The target was an ASCH domain-containing protein from Hyphomicrobiales.

Target sequence: MTAIIPTRGLIVREPWVSLLLSGEKTWELRGSRTARRGKTALIGSGTGTVLGEADLIDVVGPLSRADIGVSVDRHRVVRDWKTEAMPYANTYAWVFERPSRYPIARPYAHPPGAVIWVKL

Starting nanobody, numbered sequentially along the chain: QLQLQESGPGLVKPSETLSLTCTVSGGSISSIFYFWGWIRQPPGKGLEWIGDIYYKGYTNYNPSLENRVTISVDTSKNQFSLKLSSVTAADTAVYYCARKRNGFSNDPSRYVRGQGTLVTVSS

Structure prediction before any mutation:
Amino acid sequence: MTAIIPTRGLIVREPWVSLLLSGEKTWELRGSRTARRGKTALIGSGTGTVLGEADLIDVVGPLSRADIGVSVDRHRVVRDWKTEAMPYANTYAWVFERPSRYPIARPYAHPPGAVIWVKL
Amino acid sequence: QLQLQESGPGLVKPSETLSLTCTVSGGSISSIFYFWGWIRQPPGKGLEWIGDIYYKGYTNYNPSLENRVTISVDTSKNQFSLKLSSVTAADTAVYYCARKRNGFSNDPSRYVRGQGTLVTVSS
């Protein structure tokens, strides 16, 4: 039996990766667009493992401060979006659906220097 | 109203482990929106961030202390704790438990702090 295996993994820090995997977070905030779509492995930053997967279905942005501030129910990041320094020159939401956490985290070989995407 | 109350021994002998508990009332420790942290202020010095914990157990530690620090959470008691091993006189400080919104940096000014408790390291 052959399962569909994601060919790309996205590195995400805790607690954000776990919130994506639970479905509580659907918008992952990033400083750039991506053209990638479809089934995406989710890697916990610093863990050496793939924790699960979700479908990357859209990229929205660039978002204004107001757009980010009213979207807390999607991205789950709480800070003073009106006054805080923005972490990116332009902010985009990478939109995920259909999260699935694996019962056992899967080790992978982490390429030196990879910080966003990992080829699997 | 959120209240953060530090408890633990005020005097610790050199080389022993400093142990503090923070009891959270007026809010739940099991929140996706907050980290729960420890900050200290040595006499006559500025605030130093020690570390924090997310209620599911994920920790962040100040690299200068990480080899000696353990922060833990007990969601059933609405509490989190600090252990700092191998203390010296340099660890004498007022210790604060604190809460930070999940999107804020680890700057001590970003935390809402408790009243604080003085811990003296002395023989």

All structures and binding outcomes here were predicted from modelled complexes, not measured.

Here's my read on the first trial, Y58Q/N102W: probably a large loss in predicted affinity. Binder Y58 had rested against target E14 and hydrogen-bonded to S18, while binder N102 had touched target W16 and hydrogen-bonded to the backbone of R76 and V78. The variant could not be placed reliably. Tryptophan may have been too bulky to replace asparagine, but either swap could have been responsible.

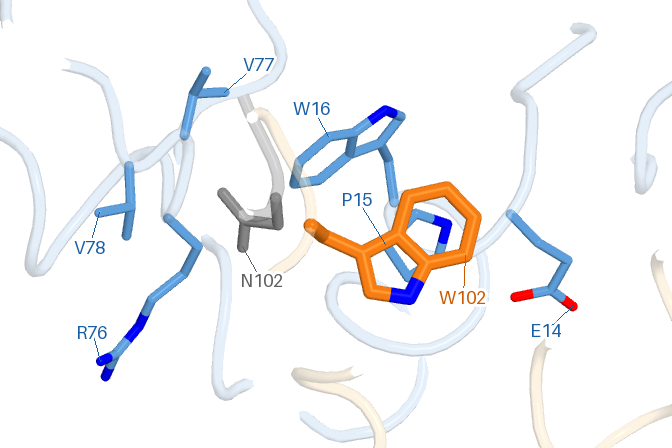
N102W near target W16, R76 and V78, with the old side chain gray, the new one orange and target residues blue. Dashes in these pictures mark polar contacts in a single prediction; the text goes by what most predictions agree on, which may be fewer bonds.

After K56S/R110S, the binder was predicted to hold the target far more loosely than the running best, still the starting design. Binder K56 had made no consistent contact, whereas R110 had formed a salt bridge with target E84. No dependable binding mode emerged, and losing that charge pair seemed the likelier cause.

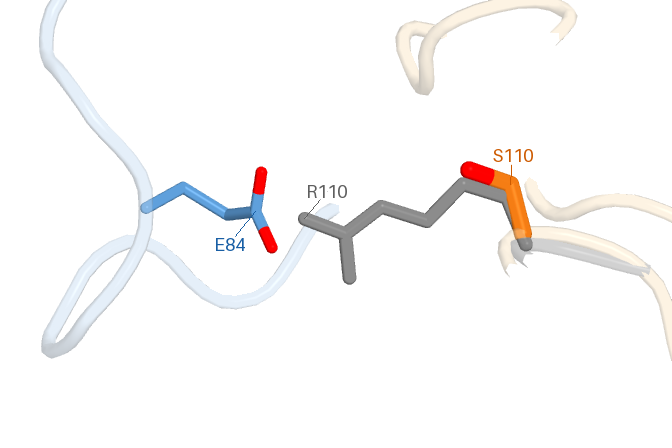
R110S beside target E84, with the variant laid onto the earlier design's pose.

The F35I/R101Y variant, modelled with the target, was seemingly a much weaker binder. Binder F35 had leaned on target P15, and binder R101 on target V78. Aromatic rings stack well on proline, which isoleucine may have failed to reproduce, but with two swaps and no trustworthy pose that remained a guess.

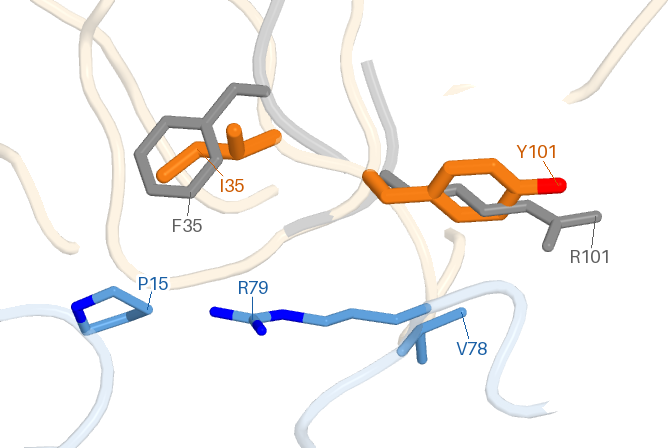
F35I and R101Y with target P15, V78 and R79.

My read on F33V/Y54F was a probable gain in predicted affinity. In CDR1, V33 kept the contact with target V78 but gave up R76, and in CDR2, F54 sat against target P15 as the tyrosine had. Binder Y58 also gained packing against target S18, and binder N102 against target V78. The interface may have settled more snugly, and both swaps went into the running best.

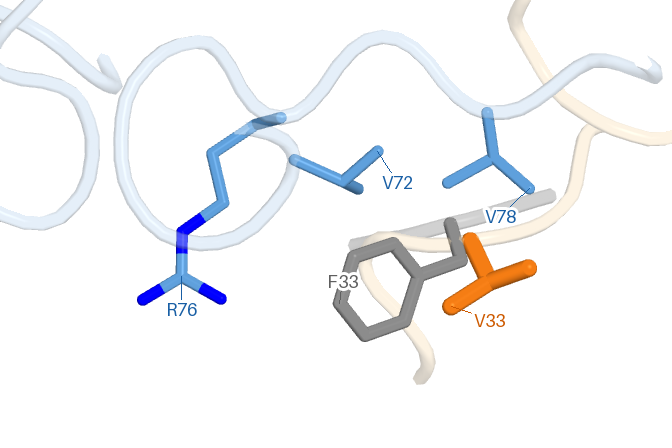
F33V with target V72, R76 and V78.

With F35Y/F54R, the binder was expected to hold on far more loosely than the running best. Both phenylalanines had lain against target P15, and the variant found no convincing position on the target. A charged arginine was probably a poor partner for that nonpolar ring, though the new hydroxyl at 35 may also have hurt.

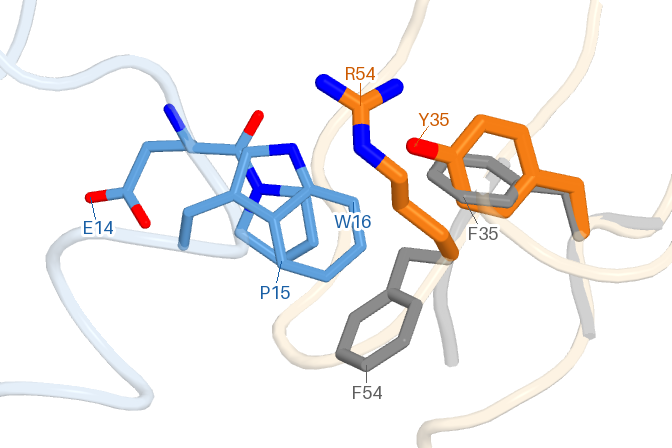
F54R and F35Y near target E14, P15 and W16, with the variant laid onto the earlier design's pose.

Modelled in the complex, F104Y was seemingly a stronger binder. This CDR3 ring still lay against target R79 and E84, and the tyrosine added a hydrogen bond to the backbone of target D80. The hydroxyl apparently supplied a polar anchor without sacrificing packing, and the swap was kept.

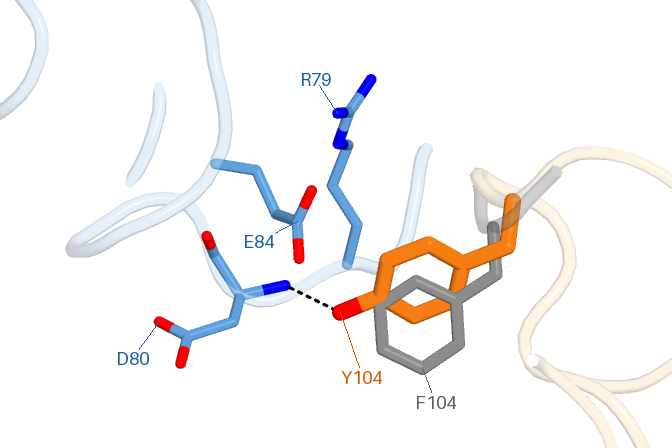
F104Y with target R79, D80 and E84.

I read F54Y as a probable loss in computed affinity. In the running best, binder F54 now reached both P15 and L19 on a target helix, whereas tyrosine touched only P15. This hydrophobic patch seemed to prefer a ring without a hydroxyl, so F54 stayed.

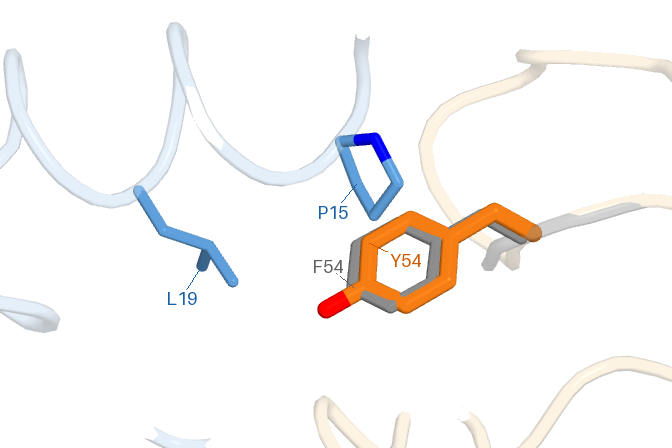
F54Y beside target P15 and L19.

After N102I/G103M, the predicted hold was far looser than that of the running best. Binder N102 had nestled against target W16 and V78 and bonded to the backbone of R76 and V78, while binder G103 had shared a main-chain hydrogen bond with V78. The variant had no reliable pose. Isoleucine cannot make side-chain hydrogen bonds, and methionine may have crowded this close approach of CDR3 to the target loop.

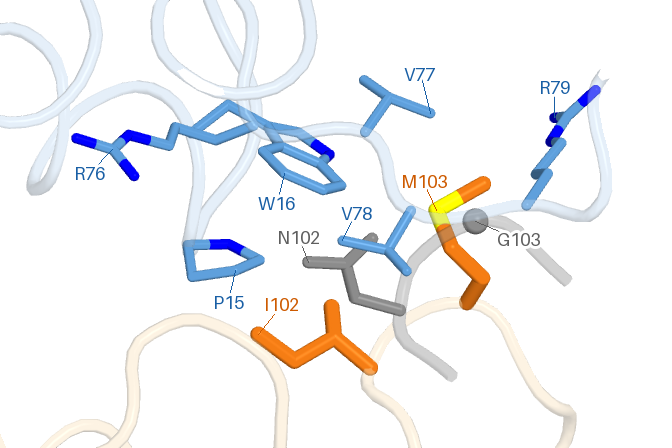
N102I and G103M with target W16, R76 and V78.

The F54Y/Y55L variant looked like a much weaker binder in the model. Position 54 again lost target L19, and leucine gave up the glancing contact of binder Y55 with target E24. Elsewhere, binder Y58 and N102 lost their packing against target S18 and V78 respectively, and binder R110 came near the similarly charged target R79. The two CDR2 swaps may have shifted the whole interface.

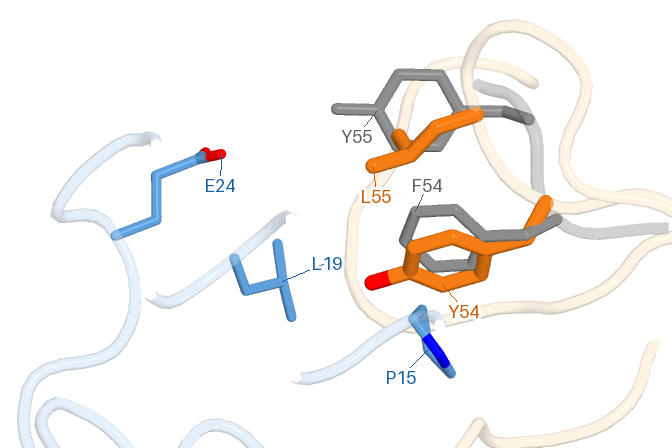
F54Y and Y55L with target P15, L19 and E24.

My read on F54V/Y104F: probably a large drop in predicted affinity. The shorter valine touched target P15 but no longer reached L19, and binder F104 kept its packing but lost the hydrogen bond to target D80. Each swap removed a contact, so both plausibly contributed.

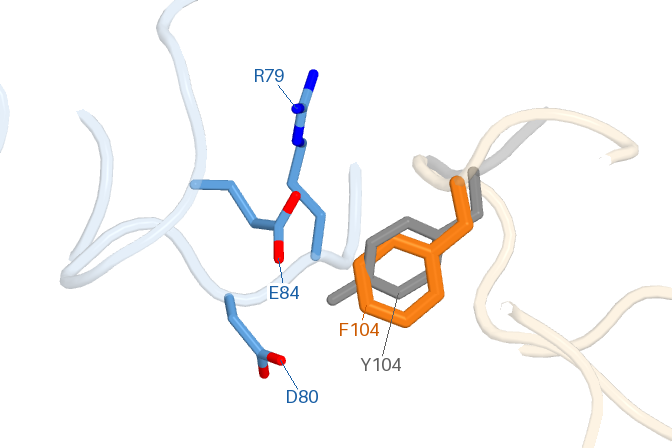
Y104F with target R79, D80 and E84.

After K56G/Y104F, the binder was computed to grip far more loosely than the running best. By this stage binder K56 had a salt bridge with target E24, which glycine removed, and the bond from position 104 to target D80 vanished again. Losing two polar anchors could explain the result, though their shares could not be separated.

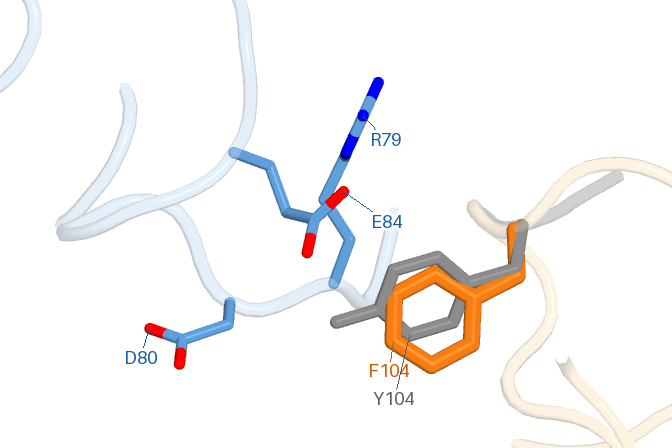
The Y104F swap of this pair, near target R79, D80 and E84.

The Y55A/N102F variant, once modelled, was seemingly a far weaker binder and could not be positioned with any certainty. Binder Y55 had only grazed target E24, while binder N102 had bonded to the target backbone at R76 and V78. I suspected the exchange of that small amide for a bulky ring, although this trial did not isolate it.

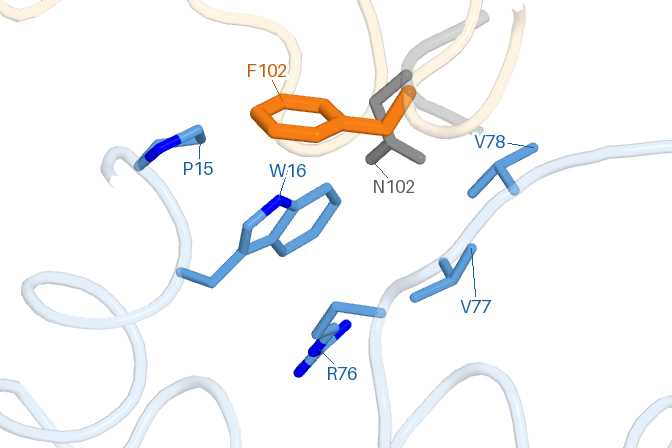
N102F near target W16, R76 and V78, with the variant laid onto the earlier design's pose.

I read F35Y/Y104F as probably a large loss in modelled affinity. Binder Y35 still rested on target P15, so the contacts showed no obvious penalty there. The visible change was once more the missing hydrogen bond to target D80, though a cost from the hydroxyl at 35 could not be excluded.

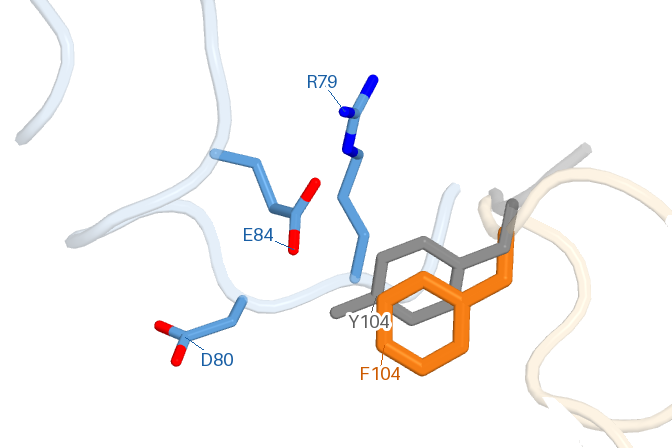
Y104F alongside target R79, D80 and E84.

After V33Y/R110K, the binder was predicted to hold on more tightly than the running best. Binder Y33 kept the contact with target V78, regained packing against R76 and hydrogen-bonded to it as well. Binder K110 preserved the salt bridge with target E84, and binder Y104 gained a hydrogen bond to that same glutamate, while binder N102 lost its packing against V78. The new bonds probably outweighed that loss, and both swaps were carried forward.

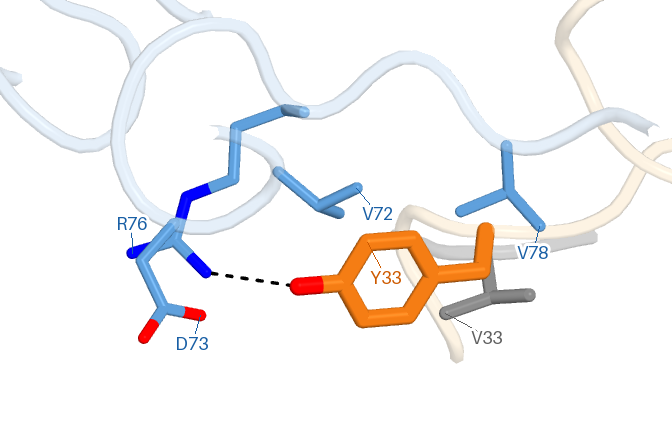
V33Y with target V72, D73, R76 and V78.

In its modelled complex, I32R was seemingly a much weaker binder. This CDR1 isoleucine had lain against target L19 and R76. Arginine made a salt bridge with target E24 and still touched R76, but it lost L19 and brought two positive charges together. The new charge pair apparently could not pay for the repulsion and the lost hydrophobic contact.

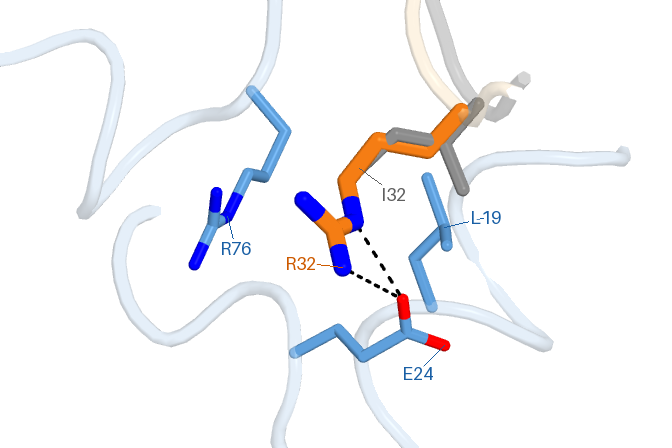
I32R among target L19, E24 and R76.

My read on R101E: probably no real difference in predicted affinity. Glutamate leaned on target V78 as arginine had, although binder Y58 lost its packing against target S18. Tolerance of a reversed charge suggested that position 101 worked mainly through the nonpolar stem of its side chain. The running best kept R101.

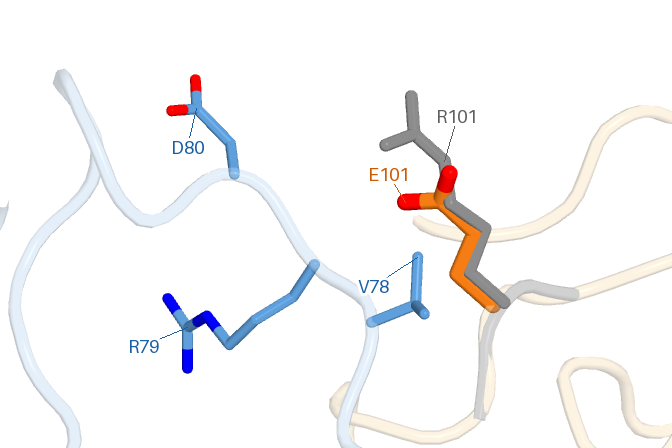
R101E with target V78, R79 and D80.

After N102K, the binder was expected to hold the target far more loosely than the running best. Asparagine had sat against target W16 and bonded to the backbone of R76 and V78, and with lysine no credible pose remained. An amide can both donate and accept hydrogen bonds, so a longer, charged side chain that only donates was probably a poor fit.

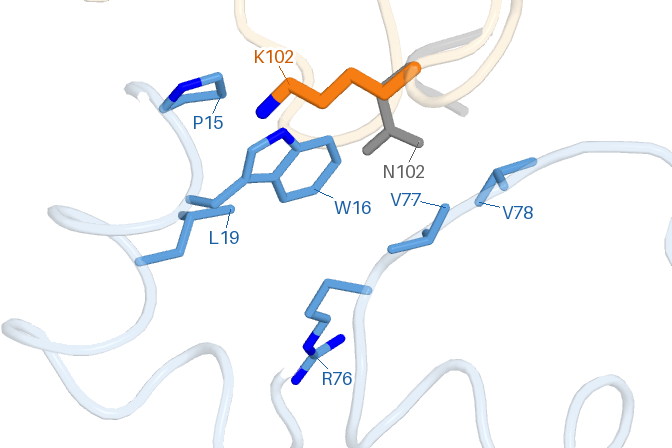
N102K near target W16, R76 and V78, with the variant laid onto the earlier design's pose.

The overall best design came from the V33Y/R110K trial. It carried F33Y/Y54F/F104Y/R110K relative to the start and was predicted to bind far better, with a confidently modelled interface.

Final sequence: QLQLQESGPGLVKPSETLSLTCTVSGGSISSIYYFWGWIRQPPGKGLEWIGDIFYKGYTNYNPSLENRVTISVDTSKNQFSLKLSSVTAADTAVYYCARKRNGYSNDPSKYVRGQGTLVTVSS

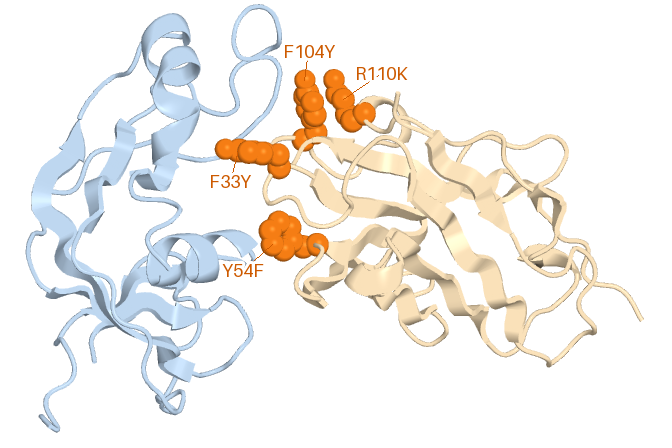
The whole final complex, with the target pale blue, the binder pale orange and the side chains that differ from the start as orange spheres.

For this target, the predictions favored a CDR3 held close to the target loop from R76 to D80, with binder N102 and G103 bonding to its backbone. They also favored tyrosine at binder 104 to reach target D80 and E84, and tyrosine at binder 33 against target R76, tested together with lysine at 110. Either arginine or lysine there paired with target E84. Around target P15 and L19, the preferred binder side chains were nonpolar: I32, F35 and F54. Alongside them, binder Y58 bonded to target S18 and binder K56 paired with target E24.

The predictions argued against replacing binder N102, putting arginine at 32, or moving away from phenylalanine at 54. Removing the hydroxyl at 104, removing the charge at 56 or 110, and changing F35 or Y55 also fared badly, though each was tried only in paired swaps. Binder position 101 tolerated either charge while it stayed against target V78.